# Fitting a nanobody to a winged helix-turn-helix domain

How do you bind a surface that mixes acids with greasy side chains? Burying a carboxylate costs it its water, while nonpolar surface rewards a close fit. This site, on a winged helix-turn-helix domain-containing protein from Bacillota, has both: a glutamate-bearing helix, a patch of leucine and tyrosine, and an acidic C-terminal tail.

The structures and binding effects described here all come from computation, with nothing measured.

Target sequence: MKRMSKSTQAQRVLEYIEQFGSITQIDAIQDLGVMRLAARIADLRQLGYSICSTTETVKNRYGDTCYVKRYFLHFEEGEAVEG

Starting nanobody: QVQLVESGGGLVQAGGSLRLSCAASGRTYSIFDVGWFRQAPGKEREIVGAIKTRIPKSYYADSVRGRVTISRDYAQNTVYLQMNSLKPEDTAVYYCAAATELSADVATGLSDYDYWGQGTQVTVSS

Co-folded model of the target and the binder:
Amino acid sequence: MKRMSKSTQAQRVLEYIEQFGSITQIDAIQDLGVMRLAARIADLRQLGYSICSTTETVKNRYGDTCYVKRYFLHFEEGEAVEG
Amino acid sequence: QVQLVESGGGLVQAGGSLRLSCAASGRTYSIFDVGWFRQAPGKEREIVGAIKTRIPKSYYADSVRGRVTISRDYAQNTVYLQMNSLKPEDTAVYYCAAATELSADVATGLSDYDYWGQGTQVTVSS
């Protein structure tokens, strides 16, 4: 079983957000094998990425309402980077 | 997995302006830096400037500082190099390049870039 580094996990989380628009912890586990999404989001924020979140509800198997975060990248399109 | 195509090169008079385009396709979600490089005949390929794709971080070589701007259009997966106040010394083949490994700083070395376009000729006449 291959173990991914935290930097590889952070890169894959960022790629996922870029490709699919957003990510939740369930997405991270199922699609990436990333068990600590919030930590990887913190790593990306430390690199300078503007990552926002919204709160969503889901039902557990008992019908209870649970709250999960959905993370997405916030970036103003067309911003010029001057030389 | 990533393809880059430069366009917009040509002949321009000294003092003029030119905008180069770099259209990216394939796995564009893996591009974290885009750099512009140039190579004059008989010279080493050198960086002109580079940006991070989603963070406002950039680098510009001293030889072009104040005269060039890199910008991008996310909808078209296209990065632009706007060059103003062009000099005969700017004559070269210009290359677009993409870095696909995440890094803290803007990638500025040739070895940092994994994918390269075929280049577009810019000729500045005096």

Numbering runs sequentially along each chain, without an antibody scheme. Mutations are always in the binder, and each design is compared with the working design, the best so far.

## The helix face and the Tyr49 patch

What does L102S do in CDR3? Prediction: a large loss. The binder's Leu102 rests against target Gln11, Leu47 and Tyr49, and its backbone hydrogen-bonds to Gln11. With serine, the model cannot place the binder reliably, perhaps because so small and polar a residue leaves this patch uncovered.

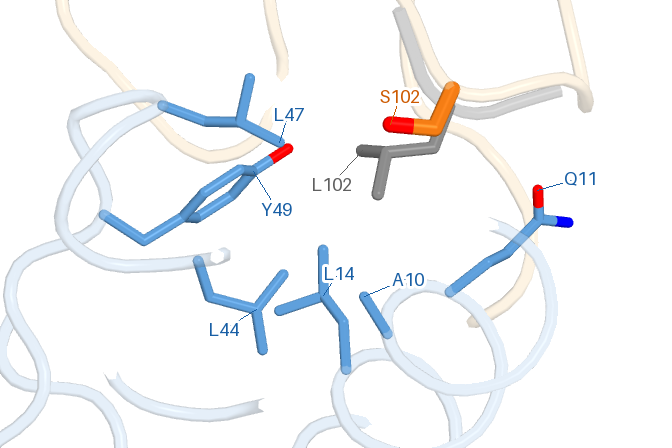
L102S laid onto the earlier pose near target Gln11, Leu47 and Tyr49, with the old side chain gray, the new one orange and target residues blue. Throughout, dashed lines are the polar contacts of just the one model drawn; the text follows the consensus of the predictions, so the two can differ.

How does R54N/I55V fare in CDR2? Prediction: it ranks lower. Arg54 forms a salt bridge with target Glu18 and lies against Tyr49, Leu73 and Phe75. Asparagine hydrogen-bonds to Glu18 and keeps Tyr49 but misses Leu73 and Phe75. Val55 meets target Gly48 and Tyr49 as isoleucine does. Less nonpolar coverage may be the cost, though either mutation could contribute.

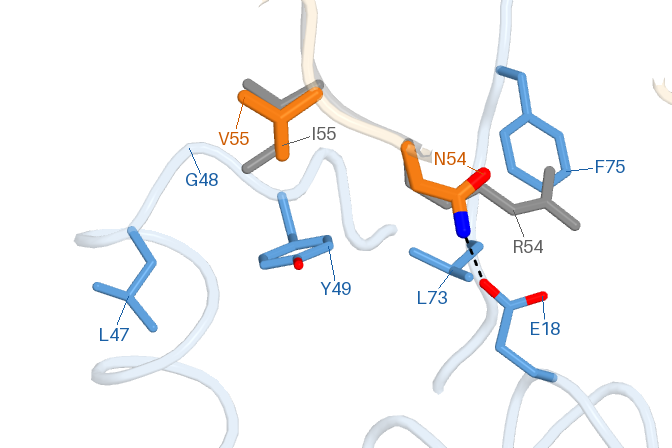
R54N/I55V beside target Glu18, Gly48, Tyr49, Leu73 and Phe75.

What about S30G/R54L, across CDR1 and CDR2? Prediction: a gain, making this the working design. Ser30's hydrogen bond to target Glu15 gives way to one from the Gly30 backbone to Glu18. Leu54 gives up the salt bridge but stays against Glu18 and Tyr49. The charge pair thus seems dispensable in this combination, though neither mutation can take the credit alone.

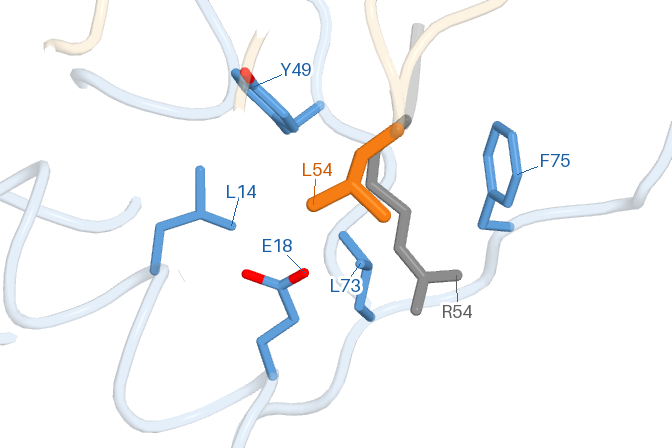
R54L among target Leu14, Glu18, Tyr49, Leu73 and Phe75.

Where does G30R/L102Q land? Prediction: far lower. No dependable pose emerges, so the fate of Gly30's bond to target Glu18 and Leu102's contacts is unknown. Another polar residue at 102 is a plausible cause, but so is a bulky arginine replacing glycine.

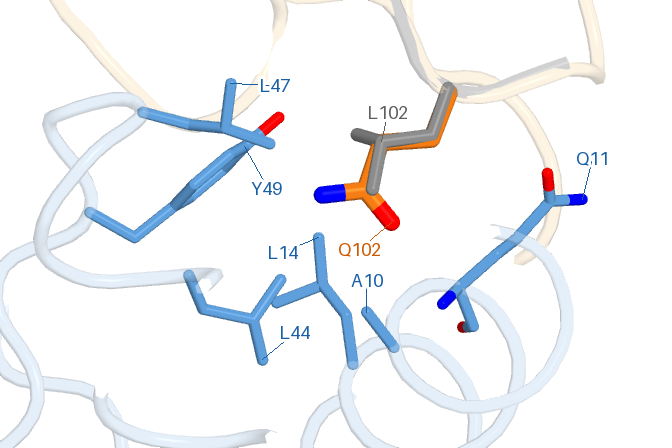
L102Q laid onto the earlier pose near target Gln11, Leu47 and Tyr49.

## CDR2 and the target's tail

What happens with P56F? Prediction: essentially no change, so proline stays. Pro56 only grazes target Glu79 and Ala80, whereas phenylalanine settles against Phe75. The new aromatic contact brings no evident advantage.

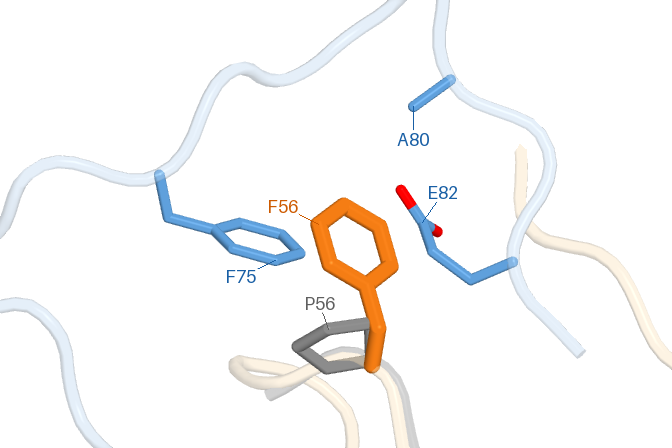
P56F near target Phe75, Ala80 and Glu82, with the old binder laid onto the new pose.

And Y59W, further along CDR2? Prediction: it ranks about level and is set aside. Neither ring makes lasting contact with the target, which probably explains the indifference.

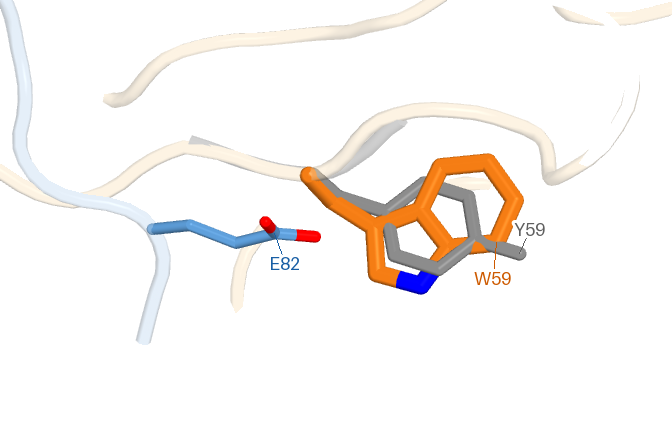
Y59W with target Glu82.

## CDR1 against the Gln11 helix

How does F32H/L102F compare? Prediction: a large loss. The binder's Phe32 lies across target Gln11, Leu14 and Glu15, which the smaller, more polar histidine only brushes. Phe102 keeps leucine's neighbours but loses the backbone hydrogen bond to Gln11, as does binder Thr100. Both mutations border Gln11, and either could disturb the fit.

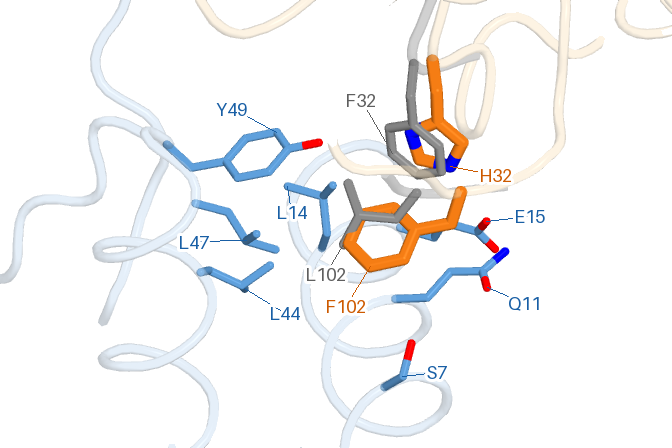
F32H/L102F around target Gln11, Leu14, Glu15, Leu47 and Tyr49.

What does F32M do by itself? Prediction: it ranks much lower. Methionine reaches the same helix residues and binder Tyr60 gains contact with target Glu82, but Gly30 loses its bond to Glu18. A flexible chain may seat CDR1 less well than a flat phenyl ring.

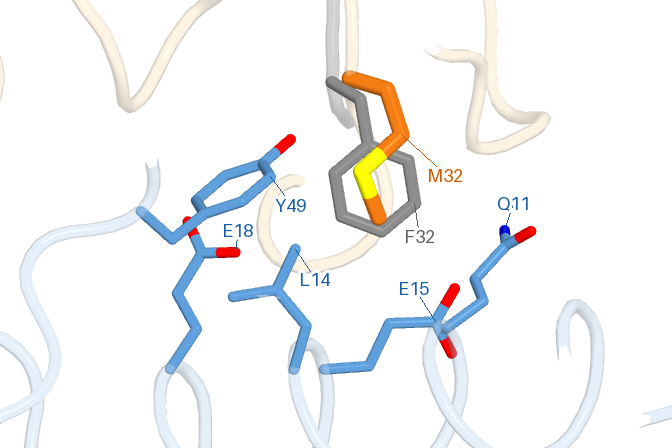
F32M against target Gln11, Leu14 and Glu15.

And F32Y/I51L? Prediction: a steep loss. Tyr32 keeps target Gln11 and Leu14 and hydrogen-bonds to Glu15, while neither residue at CDR2 position 51 steadily touches the target. These contacts do not explain the drop. The hydroxyl may be awkward to accommodate, or Leu51 may alter the binder's own packing.

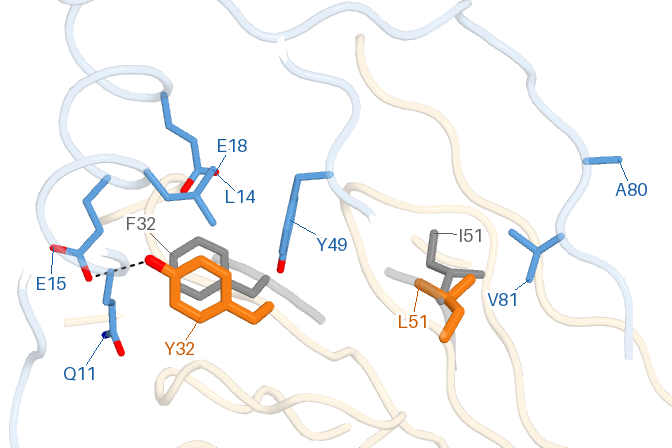
F32Y/I51L with target Gln11, Leu14, Glu15, Ala80 and Val81.

## The tail around Val81

What comes of P56I/S58W in CDR2? Prediction: no real change, and the pair is dropped. Ile56 skims target Phe75 instead of Glu79 and Ala80. Ser58 hardly reaches Glu82 and Gly83, whereas tryptophan leans on Val81, and binder Tyr60 picks up Val81 and Glu82. Leu54, however, loses target Glu18, so the changes may cancel.

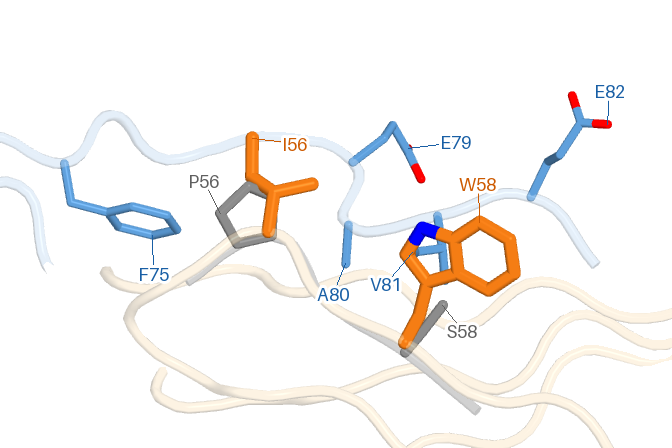
P56I/S58W along target Phe75, Ala80, Val81 and Glu82.

How about S58V alone? Prediction: it ranks higher and becomes the working design. Valine replaces serine's glancing touch with packing along target Ala80, Val81 and Glu82, plus a backbone-to-backbone hydrogen bond with Val81. Binder Pro56 gains contact with Ala80, and Tyr60 and Arg65 with Glu82. Beta-branched valine favors an extended backbone, which may help the tail lie alongside CDR2.

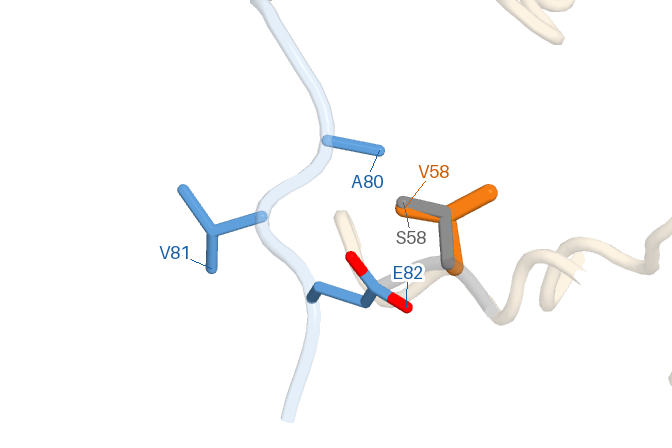
S58V beside target Ala80, Val81 and Glu82.

## Across the CDR loops

What does I31T/I55V do to CDR1 and CDR2? Prediction: a large loss. Ile31 scarcely meets target Glu18, while threonine contacts and hydrogen-bonds to Glu15. Val55 keeps Tyr49 but loses Gly48. Binder Leu102 gains target Leu14, yet Tyr29 and Gly30 let go of Glu18, and Phe32 of Gln11. CDR1 appears to shift on the helix, though neither mutation is isolated.

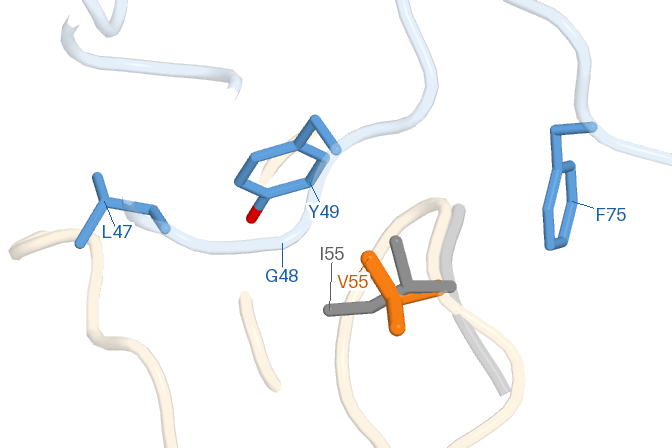
I55V near target Leu47, Gly48 and Tyr49.

Where does Y29F/P56E rank? Prediction: far below the working design. Phe29 still lies against target Glu18 and Gln19 but lacks tyrosine's hydrogen bond to Gln19. Glu56 puts a negative charge near target Glu79, and binder positions 56 and 58 both lose their Ala80 contact and backbone bond to Val81. Repulsion may unseat the tail, although the missing hydroxyl could also matter.

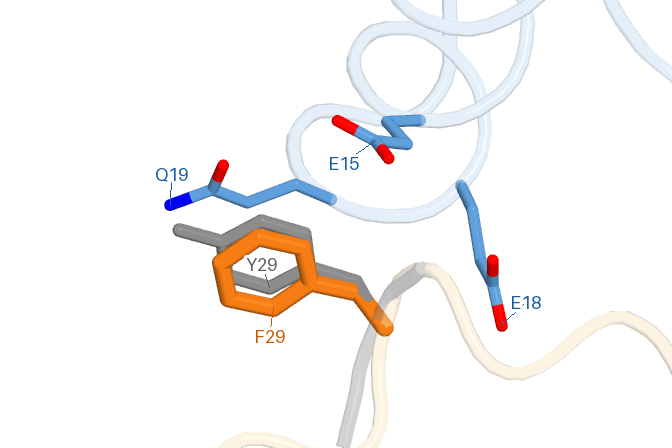
Y29F beside target Glu15, Glu18 and Gln19.

What about T28N in CDR1? Prediction: about even, so threonine remains. Thr28 only brushes target Glu18, and asparagine has no persistent partner, suggesting a peripheral position. Elsewhere, binder Tyr29 gains Glu15, while Pro56 loses Ala80 and Tyr74 its hydrogen bond to Glu18.

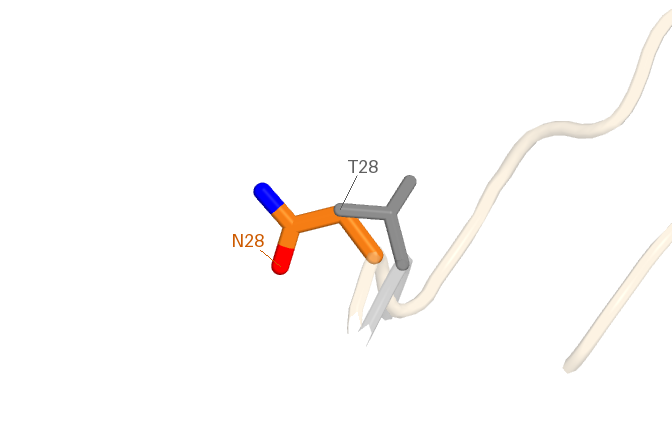
T28N, with no target residue close enough to draw.

How does L102F fare on its own? Prediction: it ranks far lower. Phenylalanine retains the backbone bond to target Gln11 and adds Leu14 and Leu44 to leucine's contacts. However, binder Leu54 loses target Leu14, and Tyr60 its backbone bond to Glu82. The larger ring may pry at the surrounding interface. Taken with serine and glutamine, it suggests that size matters here as well as greasiness.

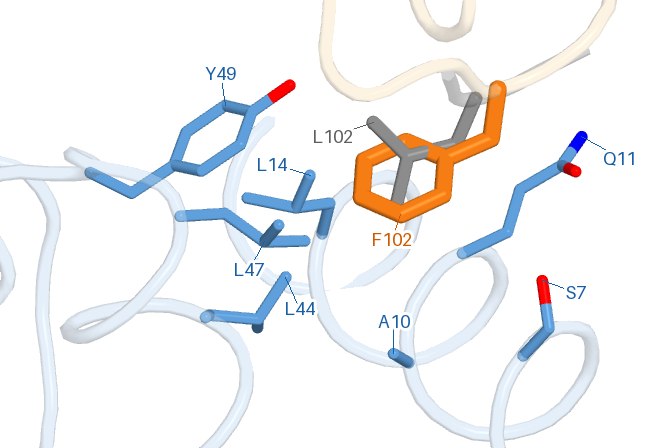
L102F among target Gln11, Leu14, Leu44, Leu47 and Tyr49.

What does I55R do in CDR2? Prediction: a loss. Arginine keeps isoleucine's contacts with target Gly48 and Tyr49 and hydrogen-bonds to the Leu47 backbone. Binder Tyr60 loses its packing against Glu82, and Tyr74 its bond to Glu18. The new bond may not repay the cost of bringing a charge onto this largely nonpolar patch.

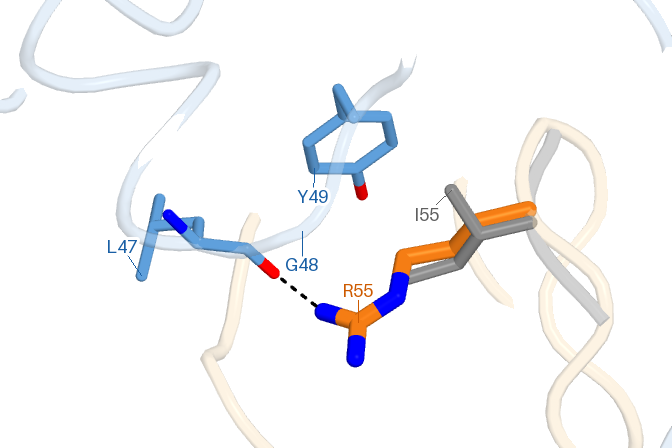
I55R beside target Leu47, Gly48 and Tyr49.

## What this target wants

The best design carries S30G/R54L/S58V. It ranks above the starting nanobody, and its interface is predicted with confidence.

Final nanobody: QVQLVESGGGLVQAGGSLRLSCAASGRTYGIFDVGWFRQAPGKEREIVGAIKTLIPKVYYADSVRGRVTISRDYAQNTVYLQMNSLKPEDTAVYYCAAATELSADVATGLSDYDYWGQGTQVTVSS

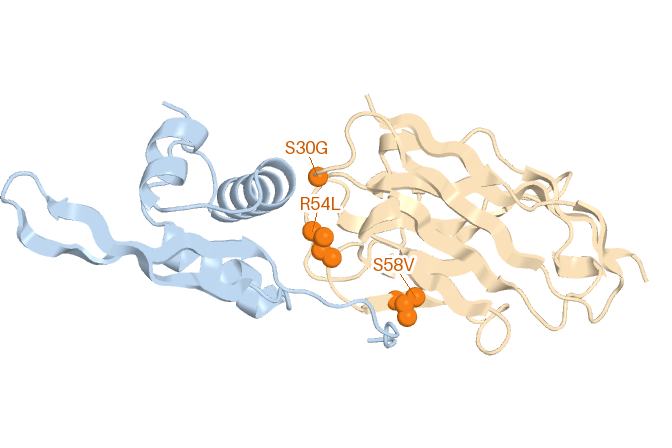
The final complex, with the target pale blue, the binder pale orange and side chains that differ from the start as orange spheres.

The predictions favor closely fitted nonpolar side chains at the center. Keep binder Leu102 against target Gln11, Leu47 and Tyr49, Phe32 across Gln11, Leu14 and Glu15, and Ile55 over Gly48 and Tyr49. Leu54, favored together with Gly30, covers target Leu14, Glu18, Tyr49, Leu73 and Phe75 in the final model.

Hydrogen bonds surround that center, from binder Tyr29 to target Gln19, from Tyr74 and the Gly30 backbone to Glu18, and from the Thr100 and Leu102 backbones to Gln11. Along the tail, the predictions favor compact, branched Val58, which joins Pro56 in backbone bonding to target Val81, while binder Tyr60 and Arg65 meet Glu82.

They disfavor polar or oversized residues at binder position 102, the replacements tried for Phe32, arginine at 55 and, less certainly, an acid at 56. Positions 28 and 59 look tolerant. Extra contacts alone are a poor guide, since several designs gain them and still lose predicted binding.